# Reading a nanobody interface on a molybdopterin synthase subunit

The starting design is a 116-residue nanobody that sits across strands and loops of its target, the molybdopterin synthase sulfur carrier subunit of Anopheles gambiae. Nothing here was measured: structures and binding effects alike are computational predictions.

Target sequence: MSNTDSVRVKLLFFAKSRELAGVSGTDDFLVPHAEIKCSELLDLICNRYNLSIIRNNVILAHNEQYCADLSETIRIRNGDELAVIPPISGG

Starting nanobody: QLQLVESGGGLVQAGGSLRLSCTASGSTRSMGWFRQGPGKEREFVAVIQLRNGRTYYVDSVKGRFTISRDNAKNTLYLQMNSLKSEDTAVYYCAAGRSSPPYFDYWGKGTRVTVSS

Predicted starting complex, target first:
Amino acid sequence: MSNTDSVRVKLLFFAKSRELAGVSGTDDFLVPHAEIKCSELLDLICNRYNLSIIRNNVILAHNEQYCADLSETIRIRNGDELAVIPPISGG
Amino acid sequence: QLQLVESGGGLVQAGGSLRLSCTASGSTRSMGWFRQGPGKEREFVAVIQLRNGRTYYVDSVKGRFTISRDNAKNTLYLQMNSLKSEDTAVYYCAAGRSSPPYFDYWGKGTRVTVSS
Repeated sequence: MSNTDSVRVKLLFFAKSRELAGVSGTDDFLVPHAEIKCSELLDLICNRYNLSIIRNNVILAHNEQYCADLSETIRIRNGDELAVIPPISGG
Repeated sequence: QLQLVESGGGLVQAGGSLRLSCTASGSTRSMGWFRQGPGKEREFVAVIQLRNGRTYYVDSVKGRFTISRDNAKNTLYLQMNSLKSEDTAVYYCAAGRSSPPYFDYWGKGTRVTVSS
């Protein structure tokens, strides 16, 4: 059992979220709790990367699995991958 | 070159129902329905990951809309019940084939108009 609750994760941005964040992602995003509600996690990401304007129109994925509900609590481990997926136009 | 073809849009009175269909020309990992209402940006409505069956619904449609898939027909459905004027939009089918699971492929859309 870890003696700390915080974890470090990889974070990926796409399309509009990449444009607003100004980066394609980070390998070192600090999550303050290993068990965290998806809504809280998305708020942390949006506040850190200036994504508030799209906050209500993105899907959060954890290790390629959609959060089914923002009220869902997920367990995150060091080295996990998070993705912020906005709606985007096809070609 | 994945193709997505939507159908089932139309004019319906508030409180009514419609079922949208979207047929994909090839395999997908995720599919979903999105919509763009007048003067609004495109938004998620409902999505499904095909491998594990996980779904996501925007709060405004929970309990009223149901996403489902017929694997034999390679067809995605959106059952829309208890329609409201706020549901008026062009509805787009979208799909993804890559990792992580985001949406690269889009249909042309089908218009749904809900009259009061």

Numbering is sequential along each chain, with no antibody scheme, and residues are the binder's unless marked as the target's.

Phe44 lies against target Asn57 to Ile59 and Ile85 to Pro87, with Phe34 and Trp106 also meeting target Pro87. Ser30, Val47, Gln49, Arg54 and Pro101 surround target Tyr66. Tyr56 rests on target Ile59, while Pro100 and Tyr102 reach target Phe14. Salt bridges join Arg29 to target Glu64, Arg54 to target Glu72, and Lys62 to target Asp69.

Each design is made from the best so far, called the baseline, and compared with it.

## Design 1

Q: Is the predicted effect of p.Ser30Tyr on affinity positive, negative or null?

A: Negative. Ser30 hydrogen-bonds to target Tyr66, and a bulky ring may not fit where that small hydroxyl sits. The variant has no reliable pose to confirm this.

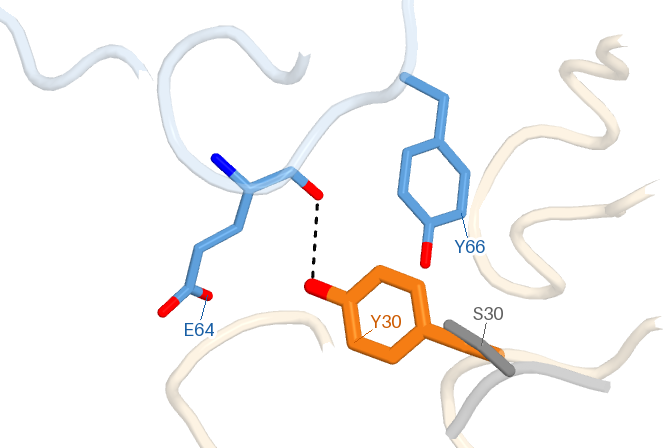
Close-up of p.Ser30Tyr, with the old side chain gray, the new one orange, and target Glu64 and Tyr66 blue. Here and below, any dashes link polar atoms that lie close in one sampled model; the discussion ignores those that don't recur across predictions.

## Design 2

Q: Is the p.Ser30Ala/p.Thr55Ala/p.Ser99Thr version a better binder than the baseline?

A: No, it is predicted to be slightly poorer. Ala30 lacks the hydroxyl that bonds to target Tyr66, and Thr99 adds a methyl beside the one that bonds to target Glu64. Thr55 only grazes target Ala68. The new placement is uncertain, and no single substitution can be blamed.

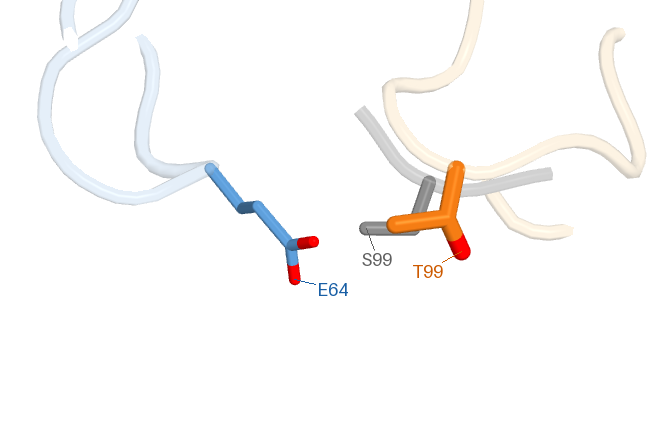
The p.Ser99Thr substitution with target Glu64.

## Design 3

Q: Is p.Phe103Tyr neutral as far as binding goes?

A: No, it is predicted to be detrimental. Phe103 lightly brushes target Tyr66 and Ile88. An added hydroxyl may be hard to accommodate in these largely nonpolar surroundings, though the variant cannot be placed with confidence.

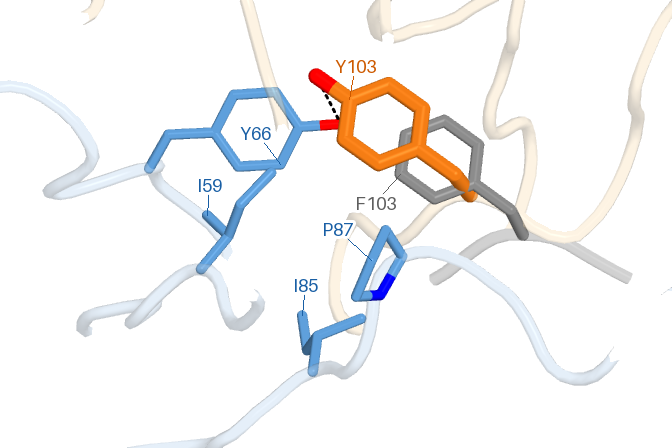
The p.Phe103Tyr substitution with target Ile59, Tyr66, Ile85 and Pro87.

## Design 4

Q: What is the binding verdict on p.Ser98Tyr/p.Pro101Leu/p.Tyr102Asp?

A: Unfavorable: weaker predicted binding. In the baseline, Ser98 has no steady partner, Pro101 lies against target Glu64 and Tyr66, and Tyr102 covers target Phe14 and Ile88. The loop changes in bulk, flexibility and charge at once, and no dependable pose shows which matters.

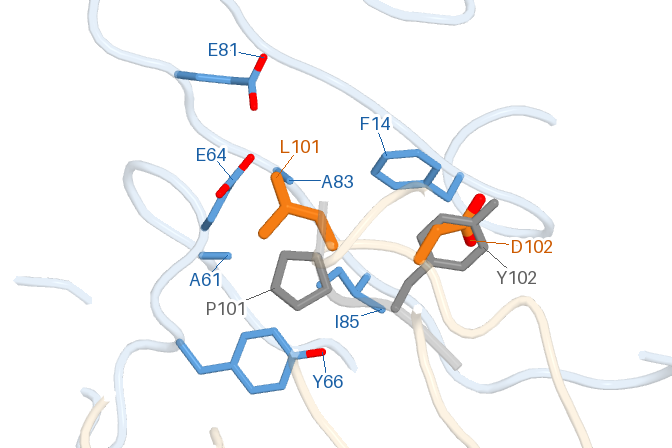
The p.Pro101Leu/p.Tyr102Asp substitutions with target Phe14, Glu64, Tyr66 and Ile85.

## Design 5

Q: Does p.Phe103Trp damage the interface?

A: Yes, binding is expected to suffer. Phe103 makes only glancing contact with target Tyr66 and Ile88, and the tryptophan's contacts are unresolved. Since tyrosine also loses, this position may have little room for anything larger than phenylalanine.

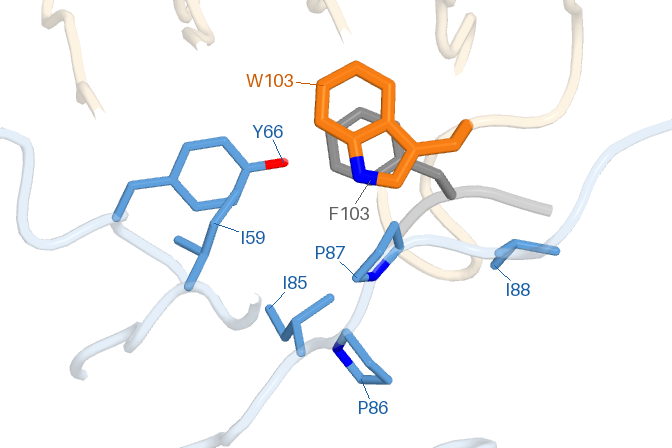
The p.Phe103Trp substitution with target Ile59, Tyr66 and Ile85 to Ile88.

## Design 6

Q: Is the computed effect of p.Ser99Tyr on affinity positive, negative or null?

A: Negative. Ser99 hydrogen-bonds to target Glu64. Tyrosine carries its hydroxyl much farther out, on a rigid ring, so it may miss that bond or crowd the loop. No trustworthy pose settles the matter.

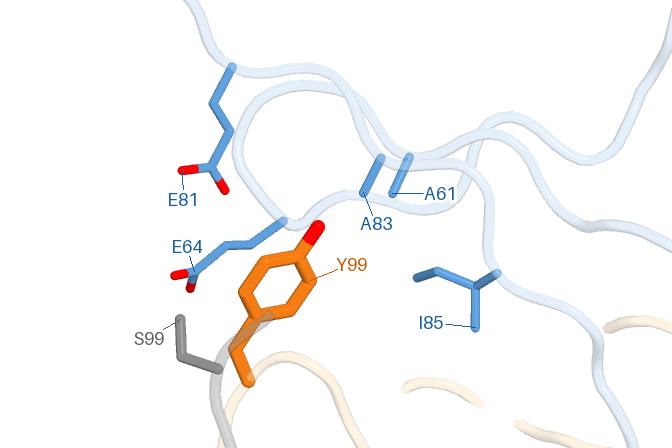
The p.Ser99Tyr substitution with target Ala61, Glu64, Glu81 and Ala83.

## Design 7

Q: Could you check whether the p.Pro101Leu version binds better than the baseline?

A: Yes, it is predicted to be the better binder, and it becomes the baseline. Leu101 keeps proline's contacts with target Glu64 and Tyr66, including the backbone hydrogen bond, and also reaches target Ile85. Pro100 gains contact with target Glu64.

The added nonpolar packing plausibly outweighs the hydrogen bonds lost between Ser99 and target Glu64, and from the Arg42 and Phe44 backbones to target Asn57. The same leucine appears in Design 4, so a losing combination can conceal a useful substitution.

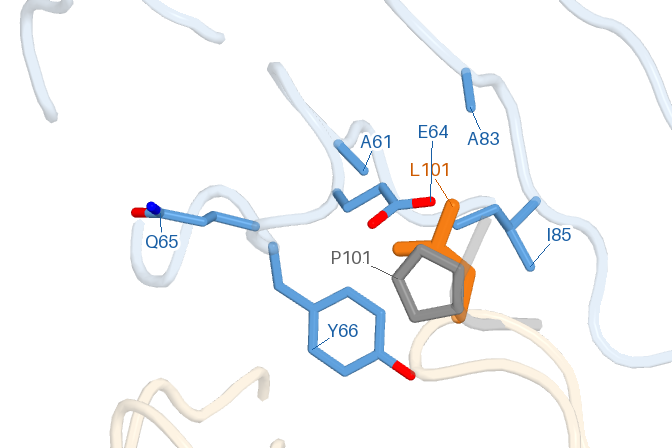
The p.Pro101Leu substitution with target Glu64, Tyr66, Ala83 and Ile85.

## Design 8

Q: Is p.Gln49Asn/p.Arg54Ile/p.Tyr102Ser a neutral change for binding?

A: Yes, it is predicted to be about neutral, and the baseline stays. Asn49 bonds to the backbone of target Glu64 but no longer that of target Tyr66. Ile54 lies against target Tyr66, giving up the salt bridge to target Glu72, and Ser102 scarcely reaches target Phe14. Gains elsewhere, including an Arg29 salt bridge to target Glu64, may compensate.

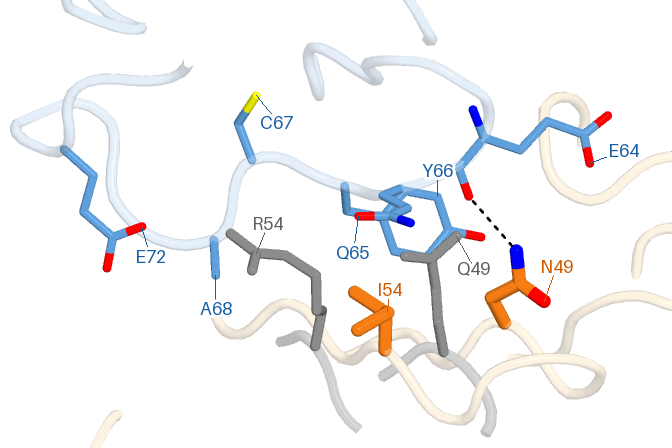
The p.Gln49Asn/p.Arg54Ile substitutions with target Glu64, Gln65, Tyr66 and Glu72.

## Design 9

Q: What is the verdict on p.Val47Met/p.Gln49Val/p.Arg54Lys?

A: Unfavorable: far weaker predicted binding. All three original residues engage target Tyr66. Methionine adds length, valine branches near the backbone and has no hydrogen-bonding side chain, and lysine keeps arginine's charge with fewer bonding options. Together they may disrupt this cluster, but no convincing pose emerges.

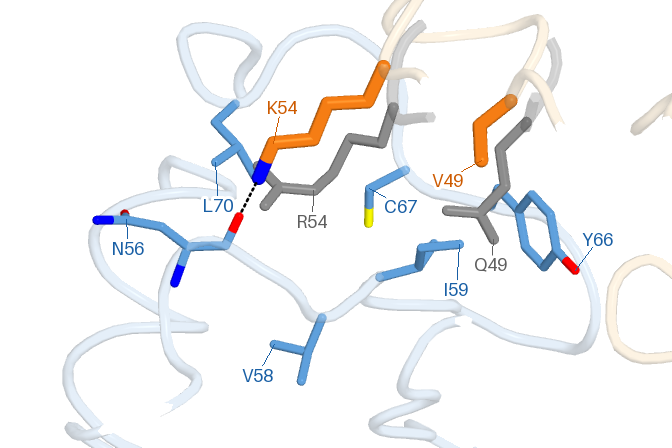
The p.Gln49Val/p.Arg54Lys substitutions, with the old binder overlaid on the new pose, and target Val58, Ile59, Tyr66 and Cys67.

## Design 10

Q: Can you tell whether p.Thr55Ala/p.Tyr102Glu/p.Asp104Glu harms the interface?

A: Binding is expected to hold, and the baseline is unchanged. Glu102 still rests on target Phe14, suggesting that this contact needs no aromatic ring. Position 55 still skims target Ala68, and position 104 has no steady partner. Arg42 and Phe44 regain their bonds to target Asn57, while Leu101 loses its backbone bond to target Tyr66.

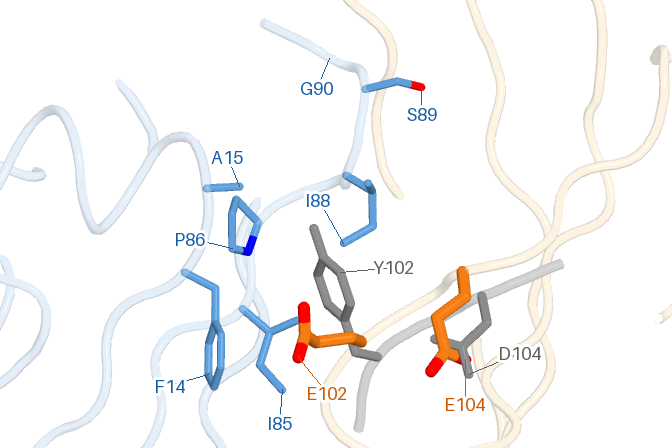
The p.Tyr102Glu/p.Asp104Glu substitutions with target Phe14, Ile88, Ser89 and Gly90.

## Design 11

Q: Is the modelled effect of p.Gln49Trp on affinity positive, negative or null?

A: Strongly negative. Gln49 fits against target Gln65 and Tyr66 and bonds to the target backbone at Glu64 and Tyr66. Tryptophan's double ring is probably too large for this spot, although its placement is unreliable.

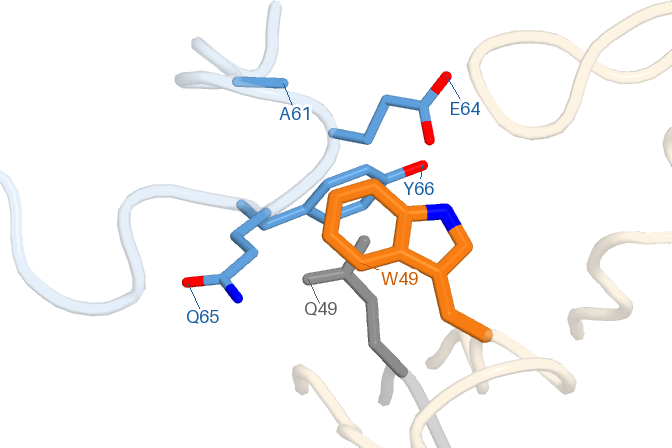
The p.Gln49Trp substitution with target Ala61, Glu64, Gln65 and Tyr66.

## Design 12

Q: Is the p.Arg29Lys/p.Ser30Ala/p.Tyr102Glu version a better binder than the baseline?

A: Yes, it is predicted to be better, and all three substitutions carry forward. Their own contacts do not explain why: position 29 still has no steady partner, 30 still grazes target Tyr66, and 102 still meets target Phe14.

Elsewhere, Arg42 and Phe44 recover their backbone bonds to target Asn57, and the backbone bond to target Tyr66 passes from Leu101 to Pro100. The binder may be seated a little differently, but no one substitution earns the credit.

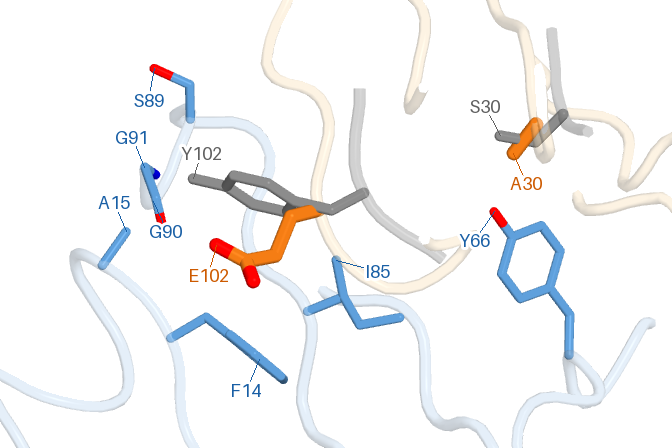
The p.Ser30Ala/p.Tyr102Glu substitutions with target Phe14, Tyr66, Ile85 and Ser89.

## Design 13

Q: Is p.Tyr56Phe neutral for binding?

A: Yes, it is computed to be about neutral, and it is not kept. Either ring lies on target Ile59, so the hydroxyl seems dispensable. The Arg42 and Phe44 bonds to target Asn57 disappear at no clear cost, which cautions against crediting them for Design 12.

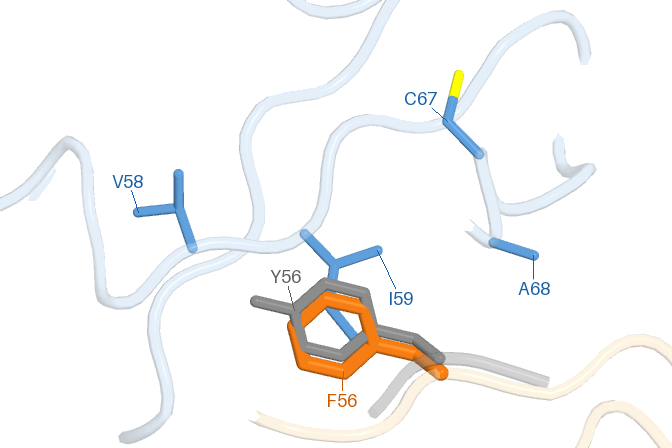
The p.Tyr56Phe substitution with target Val58, Ile59, Cys67 and Ala68.

## Design 14

Q: What is the binding verdict on p.Arg51His/p.Tyr56Leu/p.Pro100Trp?

A: Unfavorable: much weaker predicted binding. Arg51 hardly touches target Glu64, but Tyr56 covers target Ile59 and Pro100 nestles against target Glu64 and Tyr66. Losing the ring at 56 or replacing compact, rigid proline with tryptophan could each be costly. The resulting pose is too uncertain to say more.

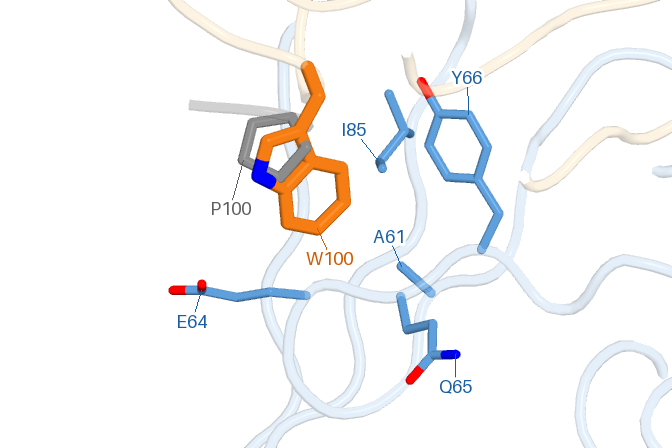
The p.Pro100Trp substitution with target Glu64, Gln65, Tyr66 and Ile85.

## Design 15

Q: Does p.Gln49Leu damage the interface?

A: No, binding is predicted to hold, and the baseline stays. Leu49 loses glutamine's hydrogen bonds but keeps its packing against target Gln65 and Tyr66. New bonds, including Arg51 to the backbone of target Asn63 and Asn52 to target Gln65, may compensate. With asparagine and leucine tolerated, and the valine and tryptophan designs faring badly, shape may matter more than polarity here.

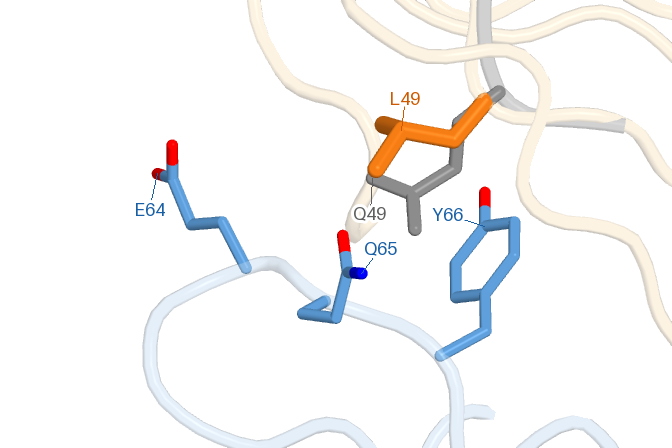
The p.Gln49Leu substitution with target Glu64, Gln65 and Tyr66.

## Design 16

Q: Is the predicted effect of p.Lys29Arg/p.Arg51Ser/p.Glu102Asp on affinity positive, negative or null?

A: Probably negative. Arg29 gains a salt bridge to target Glu64, while Ser51 loses a faint contact there. The shorter Asp102 leaves target Phe14 and bonds to the backbone of target Gly90. Val47 also loses target Ile59, and Arg54 loses target Gln65. The lost packing may outweigh the new polar contacts.

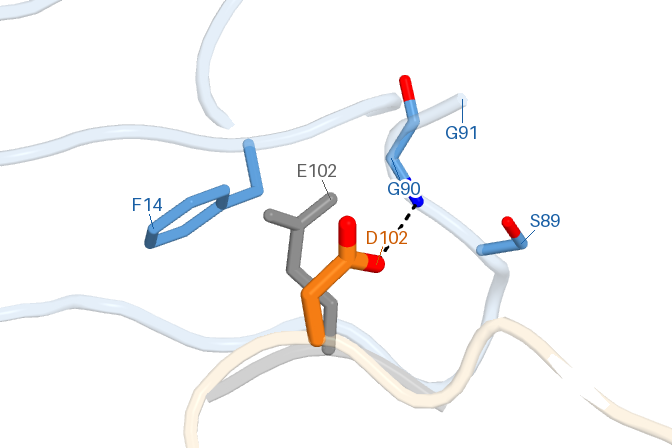
The p.Glu102Asp substitution with target Phe14, Ser89, Gly90 and Gly91.

## Design 17

Q: Does the p.Thr55Leu version bind better than the baseline?

A: Yes, it is predicted to be slightly better, and it becomes the baseline. Leucine is larger and less polar than threonine, yet both merely brush target Ala68. The contacts do not explain this small gain.

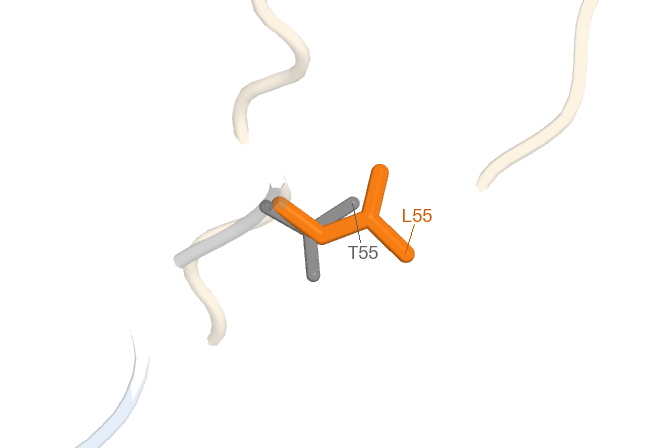
The p.Thr55Leu substitution, with no target residue close enough to draw.

## Design 18

Q: Is p.Leu50Thr neutral as far as binding goes?

A: Yes, it is predicted to be about neutral, so Leu50 stays. Neither side chain steadily contacts the target, which may be why the change in polarity matters little. Arg42 gains contact with target Ile88 without evident benefit.

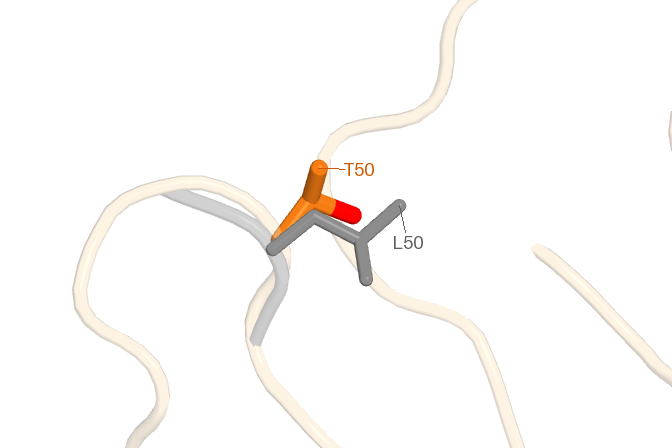
The p.Leu50Thr substitution, with no target residue near enough to show.

## Design 19

Q: What is the verdict on p.Tyr56Asn?

A: Unfavorable: weaker predicted binding. Asn56 trades packing against target Ile59 for a hydrogen bond to the backbone of target Cys67, and Phe44 loses contact with target Ile85, Pro86 and Pro87. Given that phenylalanine is tolerated at 56, a ring here may help seat the neighboring hydrophobic patch.

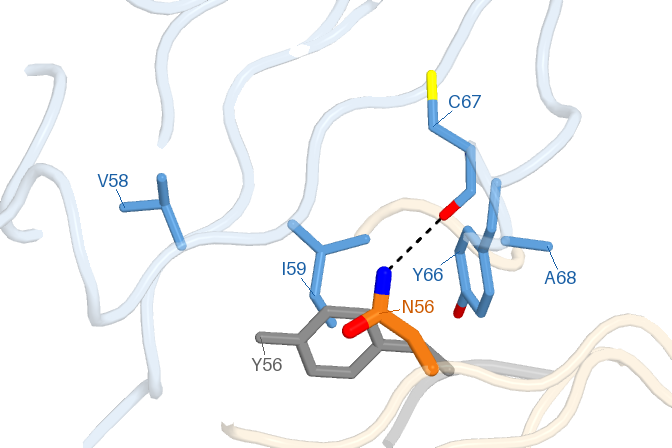
The p.Tyr56Asn substitution with target Ile59, Tyr66, Cys67 and Ala68.

## What this target wants

The overall best is Design 17, carrying p.Arg29Lys/p.Ser30Ala/p.Thr55Leu/p.Pro101Leu/p.Tyr102Glu. It is predicted to bind far better than the start, with moderate confidence in its modelled interface.

Final nanobody: QLQLVESGGGLVQAGGSLRLSCTASGSTKAMGWFRQGPGKEREFVAVIQLRNGRLYYVDSVKGRFTISRDNAKNTLYLQMNSLKSEDTAVYYCAAGRSSPLEFDYWGKGTRVTVSS

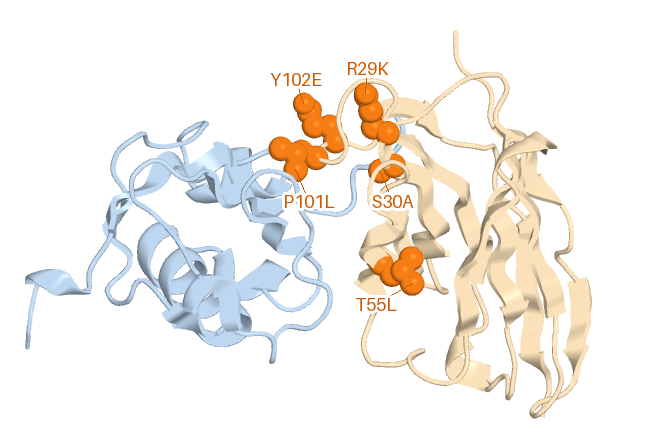
The whole final complex, with the target pale blue, the binder pale orange, and side chains that differ from the start as orange spheres.

The predictions favor hydrophobic coverage of the target's strands and adjoining loops. Leucine at 101 is the clearest single gain, and in the final complex it meets target Phe14, Glu64, Ala83 and Ile85. Position 56 favors an aromatic ring over target Ile59. Phe34 and Phe44, never varied, cover target Pro87, while Val47 and Pro100 lie against target Tyr66.

Position 49 appears to suit a medium-sized side chain such as glutamine or leucine. Arg54 pairs with target Glu72, though one combination loses that bridge without clear cost. At 102, glutamate or tyrosine reaches target Phe14.

The predictions disfavor tyrosine at 30 or 99, tryptophan at 49, asparagine at 56, and enlarging Phe103. Aspartate at 102, valine at 49 and tryptophan at 100 are suspect, but appear only in combinations. Overall, they favor keeping close nonpolar packing over trading it for an extra hydrogen bond or salt bridge.